The target is a LytTR family transcriptional regulator from Eubacteriales; LytTR domains are known for binding DNA in bacterial gene regulators.

Target sequence: MQLSALNGNKNDTLINVDFDEIIYFETSTIIHKVILHCKNRQVEFYSKMKDVENMIDERFCRCHNSFLINKDKIKEIDKKNRIVYMINGEECLVSTRGIKKLLNSEKEI

The binder is a 78-residue minibinder made of helices. It is the first baseline, and each variant below is compared with the best design so far.

Starting binder sequence: QNEFERLKKQILQFIENNKPKEEFVDLLLKVLKIIKEKKLSPSKYAFNILQVMLIYLSGSEEEAIKFLKRMIKRLEKQ

A model of the two together, with the target as the first chain:
Amino acid sequence: MQLSALNGNKNDTLINVDFDEIIYFETSTIIHKVILHCKNRQVEFYSKMKDVENMIDERFCRCHNSFLINKDKIKEIDKKNRIVYMINGEECLVSTRGIKKLLNSEKEI
Amino acid sequence: QNEFERLKKQILQFIENNKPKEEFVDLLLKVLKIIKEKKLSPSKYAFNILQVMLIYLSGSEEEAIKFLKRMIKRLEKQ
């Protein structure tokens, strides 16, 4: 069993993930737990999403309370329904404020 | 090229915002130095470094230091 798939930092195991494979982070129903979505796997770790947001680089956008997305991995943005489609085929919601953040990014449009 | 500068910025911002113990600062800066000097790919280590900083913020400071020391040993063998 690969320990990198555990709850993250609880024991002596770090999660071995290439940063270029990260598609988005999602809040868990478990308090202070975050789900990391990569191309081919999901991994969970303990953290507040705000802490991740504050430490991670400008490629990532907090487009919704529940989602912190890698802008380089966006496939399509549906502004009307406020949904962003990621390259792994999954969807993330975009809040009204989040859509403004995505449109105001210096790397797009 | 931009990957290293992003990692460096991430680490420096963490240090500035959280003022961690001098030992942890020294270890973070050592990781940056090794990655640069050995021309290692920052993307392979960036999430591990993010995790270690999150562990430190959670209050598990000695555990974060232990993880970072282990990471340094592995980097030195590259």

The structures and binding outcomes here are all computed, and however plausible they look, none has been measured.

The target site has a greasy center: V17, F19, F25, L36 and F45, with L14, I15 and M55 nearby. Around it lie charged residues, including D18, D20, D51, D57, E58 and R59. Helix 3 of the starting binder covers the center, with its F47 and L54 among the greasy residues. Helix 1 runs past target M55, E58 and R59, and helix 4 reaches target D12 to L14.

## Variant 1: E3R and F47M

Q: Would the variant carrying E3R (helix 1) and F47M (helix 3) be preferred over the baseline for engaging the target?

A: No, the baseline is predicted to bind far better, and it stays. Binder E3 pairs with target R59 but sits near like-charged D20. Binder F47 packs on target I15, V17, I22, F25, L36 and F45. The variant has no reliable predicted pose, so its new contacts can't be read. Losing the aromatic ring of F47 may contribute, but the two replacements came together.

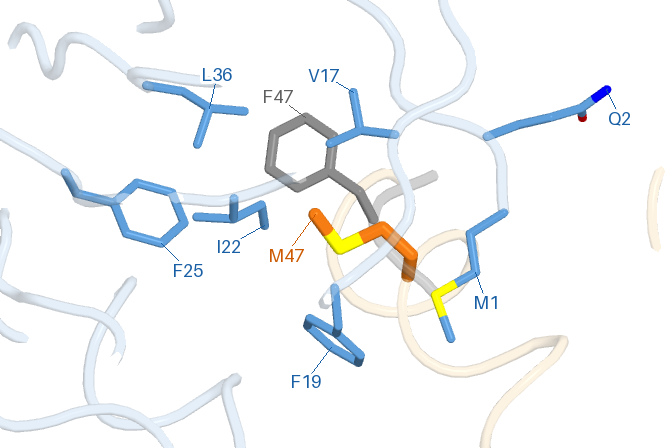
Close-up of F47M, with the old side chain gray, the new one orange and target residues including V17, F19, F25 and L36 blue. Throughout, dashed lines are the polar contacts of just the one model drawn; the discussion ignores those that don't recur across predictions.

## Variant 2: Q51Y and F67Q

Q: True or false: compared with the baseline, Q51Y (helix 3) and F67Q (helix 4) change binding to the target very little.

A: False; predicted binding deteriorates sharply, and the baseline stays. Binder Q51 packs on target L14 and I15, and its side chain hydrogen-bonds to the I15 backbone. Y51 packs on target F45 instead. Binder F67 packs on target N11 to L14, whereas Q67 keeps only a hydrogen bond to the D12 backbone. Both positions lose packing around L14, a likely cost that can't be divided between them.

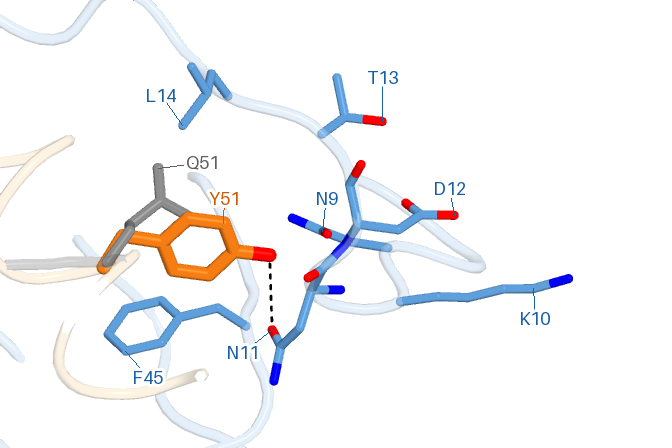
Close-up of Q51Y, with target residues N11 to L14 and F45 among those drawn.

## Variant 3: L50A

Q: Suppose L50A were introduced into helix 3 of the binder. What would happen to its binding?

A: It would be expected to weaken greatly, so the baseline stays. Binder L50 packs on target M55. Alanine is much smaller and probably leaves that contact unfilled, though the variant has no dependable pose to confirm it. This replacement is alone, so the predicted loss belongs to it.

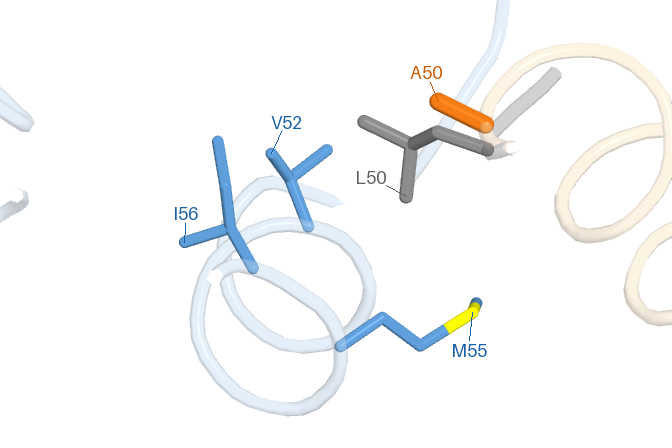
Close-up of L50A, laid onto the earlier design's pose, with target V52, M55 and I56.

## Variant 4: E3N

Q: Would the E3N variant, changed near the start of helix 1, be preferred over the baseline for engaging the target?

A: Yes, it is predicted to bind better, and it becomes the new baseline. Binder E3 has a salt bridge with target R59 but also faces like-charged D20. N3 gives up the salt bridge and hydrogen-bonds to D20. Removing the repulsion between two acids probably outweighs the lost ion pair.

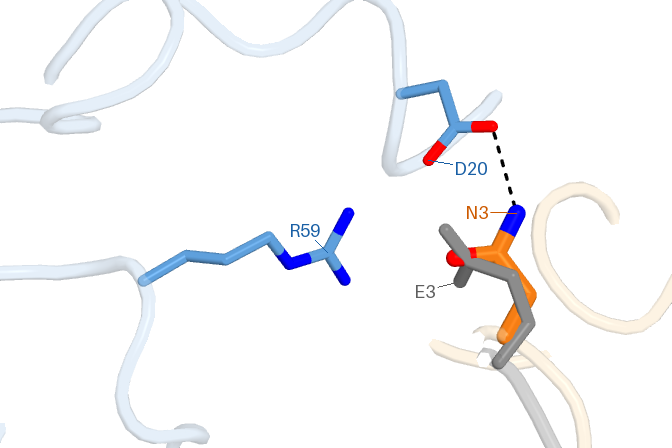
Close-up of E3N, with target D20 and R59.

## Variant 5: F47I and I55Y

Q: True or false: compared with the baseline, F47I and I55Y, both in helix 3, change binding to the target very little.

A: False; binding is predicted to deteriorate badly, and the baseline stays. Binder F47 packs on target I15, V17, F19, F25, L36 and F45; I47 keeps only V17, F19 and L36. Binder I55 has no steady contact, while Y55 gains packing on target L6. The binder also shifts in its pose. The smaller, non-aromatic I47 probably fills the greasy center less well, but the effect of Y55 isn't separated.

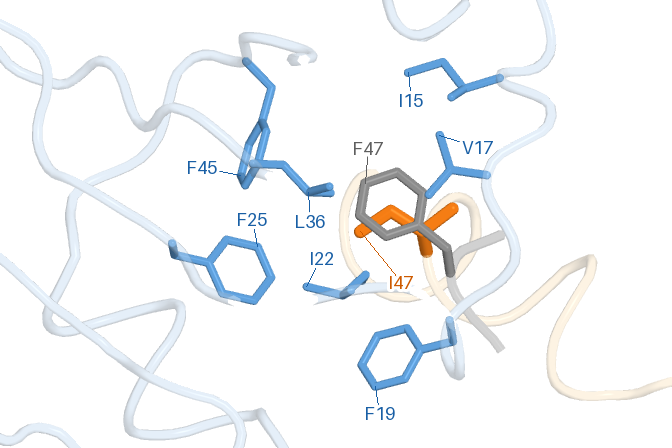
Close-up of F47I, with target I15, V17, F19, I22, F25, L36 and F45.

## Variant 6: R70Y

Q: Suppose R70Y were introduced into helix 4 of the binder. What would happen to its binding?

A: It would probably weaken by a large margin, so the baseline stays. Binder R70 only grazes target D12, T13 and L14, and Y70 has no steady contact at all. The whole pose shifts too. Such slight contacts don't explain so large a predicted loss.

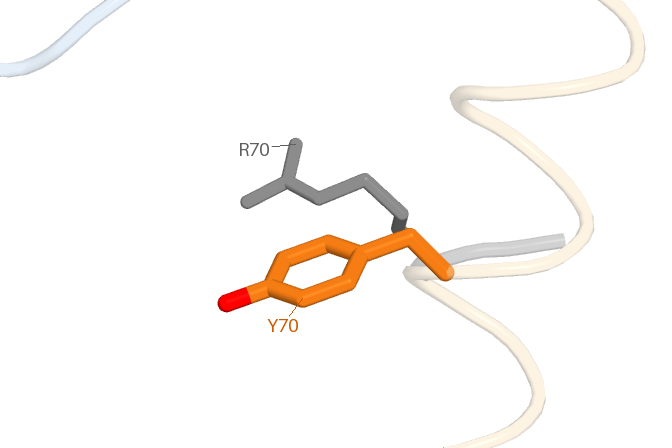
Close-up of R70Y, with the old binder laid onto the new pose and no target residue close enough to be drawn.

## Variant 7: K66S, F67S and R70T

Q: Would the variant with K66S, F67S and R70T, all in helix 4, be preferred over the baseline for engaging the target?

A: No, the baseline is predicted to bind better and is kept. Binder F67 packs on target T13 and L14, and S67 loses that packing. The light touch of R70 also disappears with T70, while position 66 has no steady contact before or after. Small, polar S67 is a plausible weak point, though the three replacements can't be separated.

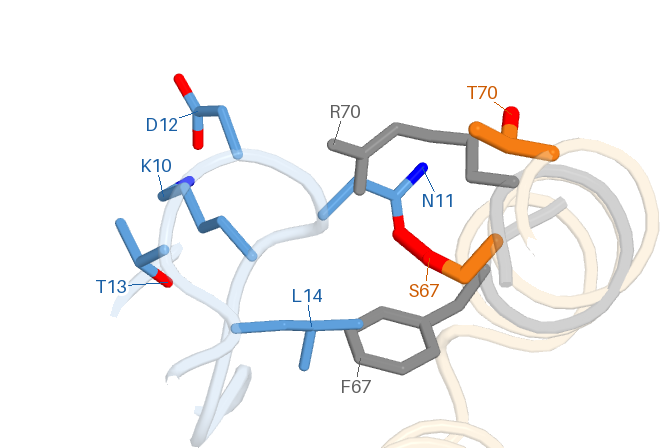
Close-up of F67S and R70T, with target residues K10 to L14.

## Variant 8: R6Y and Q13K

Q: True or false: compared with the baseline, R6Y and Q13K, both in helix 1, change binding to the target very little.

A: False; predicted binding improves, and this variant becomes the new baseline. Binder R6 has a salt bridge with target E58 but sits near like-charged R59. Y6 drops both and packs on D57, E58 and R59. K13 lightly touches target N54, where Q13 had no steady contact. Nearby, binder K9 now forms a salt bridge with E58, and L50 reaches I56. Which replacement matters more is unresolved.

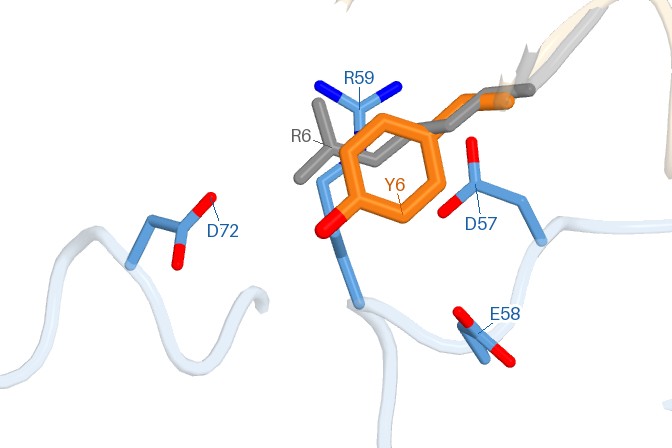
Close-up of R6Y, with target D57, E58, R59 and D72.

## Variant 9: L54A

Q: Suppose L54A were introduced into helix 3 of the binder. What would happen to its binding?

A: It would be expected to weaken greatly, leaving the baseline in place. Binder L54 packs on target F45, D51 and V52. The variant has no trustworthy pose, but alanine's small side chain probably can't fill the same space. Here too, the replacement stands alone.

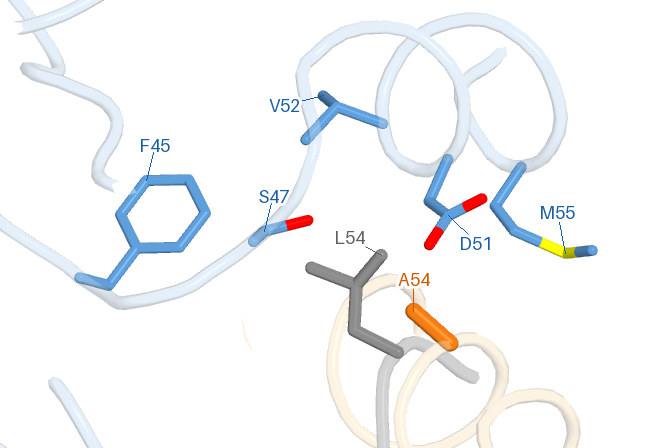
Close-up of L54A, laid onto the earlier design's pose, with target F45, S47, D51, V52 and M55.

## Variant 10: Q10M, L57H and F67L

Q: Would the variant with Q10M (helix 1), L57H (helix 3) and F67L (helix 4) be preferred over the baseline for engaging the target?

A: Yes, it is predicted to bind better, and it becomes the new baseline. M10 trades a hydrogen bond to the M55 backbone for packing on target I56. H57 keeps L57's packing on D51 and M55 and adds a hydrogen bond to D51. L67 touches target D12 and L14 more lightly than F67 did. Binder K13 gains packing on M55 and hydrogen bonds to the backbones of N54 and I56. The added contacts in helices 1 and 3 may outweigh the thinner one in helix 4, but no single replacement earns the credit.

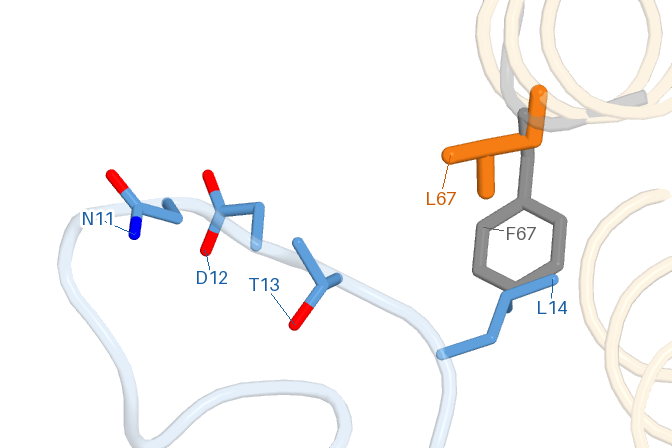
Close-up of F67L, with target residues N11 to L14.

## Variant 11: A46E, L67D and M71W

Q: True or false: compared with the baseline, A46E (helix 3), L67D and M71W (both helix 4) change binding to the target very little.

A: False; binding is predicted to deteriorate severely, and the baseline stays. Binder A46 packs on target F19, while L67 and M71 lightly touch L14. No reliable pose shows what replaces these contacts. Placing charged E46 against greasy F19 is a likely problem, as is acidic D67 near target D12, but their shares are unknown.

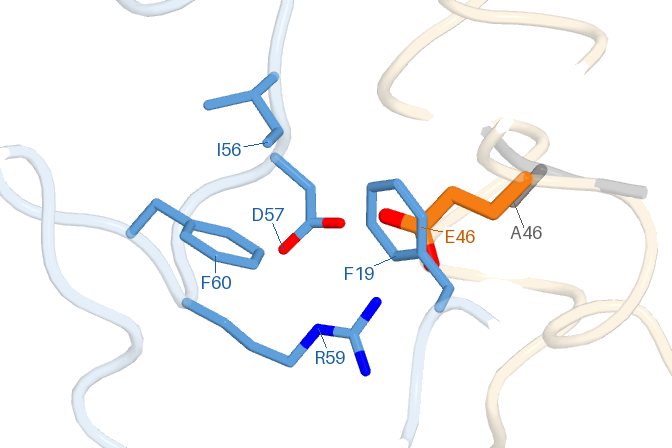
Close-up of A46E, laid onto the earlier design's pose, with target F19, I56, D57, R59 and F60.

## Variant 12: K44H

Q: Suppose K44H were introduced into helix 3 of the binder. What would happen to its binding?

A: Probably little change at all, so the baseline stays. Binder K44 and H44 both make only slight contact with target V17 and D18. A residue that contributes so little can probably be exchanged at little cost.

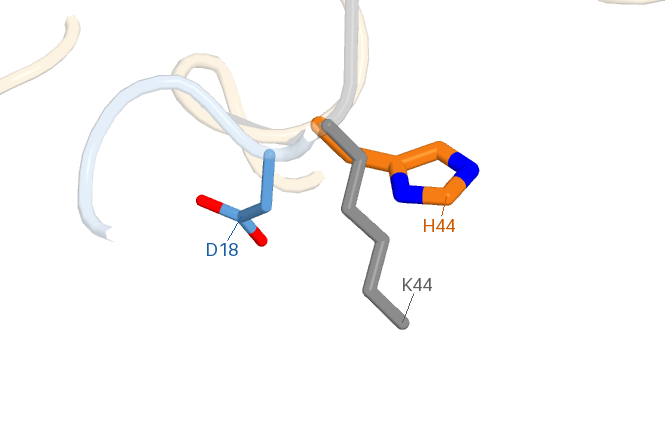
Close-up of K44H, with target D18.

## Variant 13: F14Y and S43D

Q: Would the variant with F14Y (helix 1) and S43D (helix 3) be preferred over the baseline for engaging the target?

A: No; neither is predicted to bind better, and the baseline is kept. Y14 packs on target M55 just as F14 does. S43 hydrogen-bonds to target D18; D43 instead brings a like charge near D18 but gains a salt bridge with R59. The backbone hydrogen bond to F19 survives. The gain and the repulsion may roughly cancel.

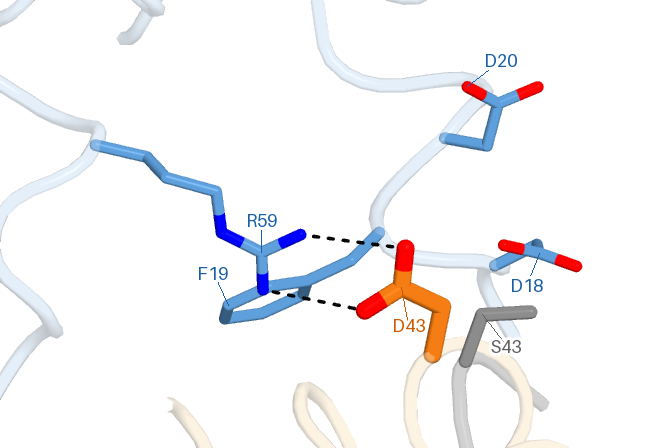
Close-up of S43D, with target D18, F19, D20 and R59.

## Variant 14: Y6R, V31A and A46S

Q: True or false: compared with the baseline, Y6R (helix 1), V31A (helix 2) and A46S (helix 3) change binding to the target very little.

A: True, as far as the prediction goes, and the baseline stays. R6 regains a salt bridge with target E58 and again sits near like-charged R59, while binder K9 loses its own salt bridge with E58. S46 still packs on F19, and position 31 has no steady contact either way. One ion pair replacing another may help explain the near tie.

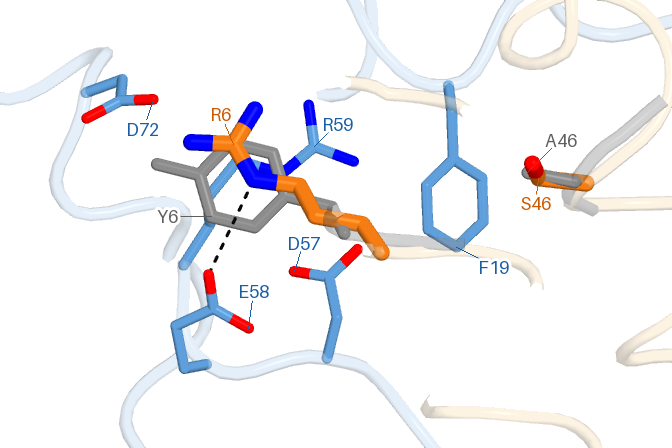
Close-up of Y6R and A46S, with target F19, D57, E58, R59 and D72.

## Variant 15: K13L and F47V

Q: Suppose K13L (helix 1) and F47V (helix 3) were introduced into the binder. What would happen to its binding?

A: It would probably weaken, so the baseline stays. L13 loses K13's packing on target M55 and its hydrogen bonds to the N54 and I56 backbones. V47 still packs on I15, V17 and F19 but no longer on F25, L36 or F45. The smaller V47 probably leaves part of the greasy center uncovered, though the loss of K13's contacts may matter as well.

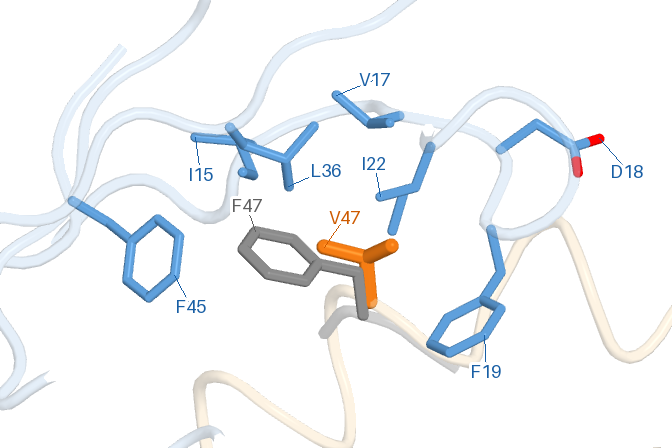
Close-up of F47V, with target I15, V17, D18, F19, I22, L36 and F45.

## Variant 16: N3Q and M10Y

Q: Would the variant with N3Q and M10Y, both in helix 1, be preferred over the baseline for engaging the target?

A: No, the baseline is predicted to bind far better and is kept. Q3 preserves N3's hydrogen bonds to target D20 and R59. M10 packs on I56, whereas Y10 only grazes F19, M55 and D57. Bulky, rigid Y10 may fit poorly here, but the contacts alone don't settle the cause.

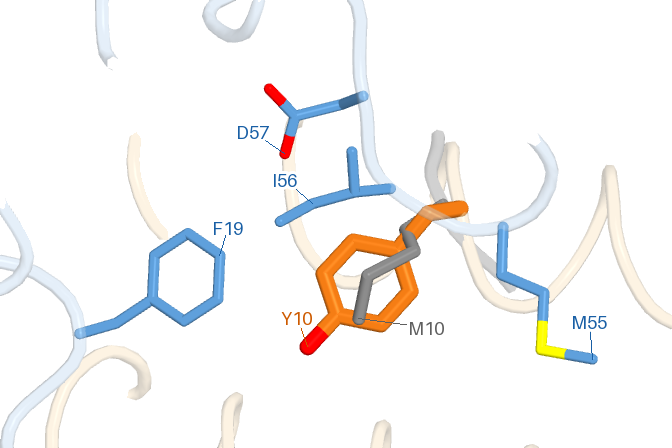
Close-up of M10Y, with target F19, M55, I56 and D57.

## Variant 17: I55D

Q: True or false: compared with the baseline, I55D in helix 3 changes binding to the target very little.

A: True, by prediction, and the baseline stays. Binder I55 packs on target L6; D55 gives that up and hydrogen-bonds to N11. Binder V52 also loses its packing on L14. The new polar contact may offset the lost greasy ones.

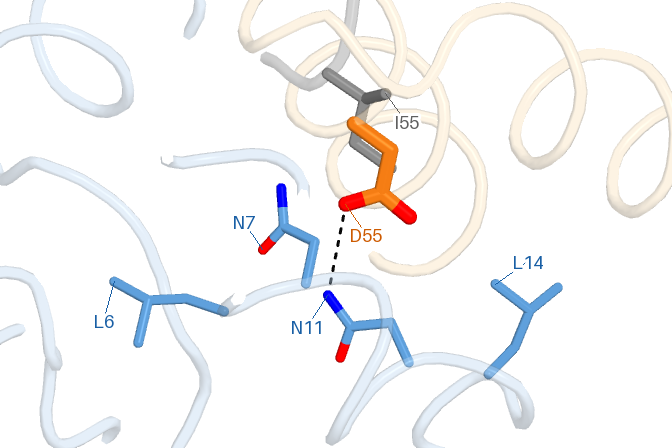
Close-up of I55D, with target L6, N7, N11 and L14.

## Variant 18: K13E and L54N

Q: Suppose K13E (helix 1) and L54N (helix 3) were introduced into the binder. What would happen to its binding?

A: It would likely weaken greatly, and the baseline remains. K13 packs on target M55 and hydrogen-bonds to the N54 and I56 backbones; L54 packs on D51, V52 and M55. The variant has no reliable pose. Polar N54 is probably a poor substitute for greasy L54, but E13 may share the blame.

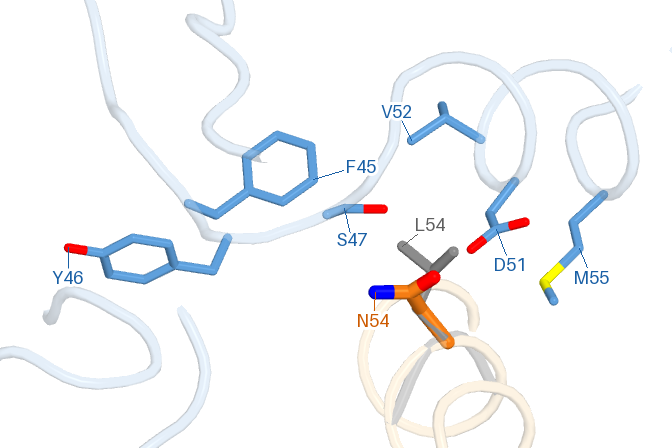
Close-up of L54N, laid onto the earlier design's pose, with target F45, Y46, S47, D51, V52 and M55.

## The best design

The best design is the baseline set by Q10M, L57H and F67L, which also carries E3N, R6Y and Q13K. It is predicted to bind far better than the starting binder.

Final binder sequence: QNNFEYLKKMILKFIENNKPKEEFVDLLLKVLKIIKEKKLSPSKYAFNILQVMLIYHSGSEEEAIKLLKRMIKRLEKQ

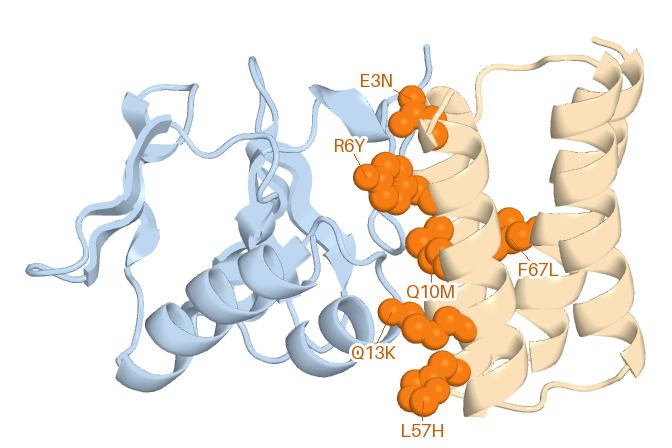
The whole final complex, with the target pale blue, the binder pale orange and the side chains that differ from the start shown as orange spheres.

## What this target wants from a binder

The predictions favor a greasy helix 3 across the target's center. Binder L50 and L54 have the clearest support: cutting either to alanine, alone, is predicted to be very costly. Phenylalanine is the best choice seen at position 47, facing V17, F19, F25, L36 and F45. Methionine, isoleucine and valine all appear in weaker variants, though always with another replacement.

Near target D20 and R59, a neutral side chain that can hydrogen-bond, such as N3, is favored over an acid. Along target N54 to R59, the best design uses M10, K13 and Y6. M10 and K13 arrived in mixed variants, so their separate value is uncertain. Y6 isn't clearly better than arginine, since the variant that restores R6 is predicted to be about equal.

At the helix 4 end, L67 is acceptable in the best design, while variants with glutamine, serine or aspartate there do worse, always in company. R70 is best left alone: R70Y is predicted to be very harmful, for reasons the contacts don't show.

Some positions look tolerant. K44H and I55D each change little alone, and serine at position 46 is accepted in a mixed variant. The main things to avoid are shrinking the greasy side chains of helix 3 and, more tentatively, placing a charge against target F19 or an acid beside the target's own acids.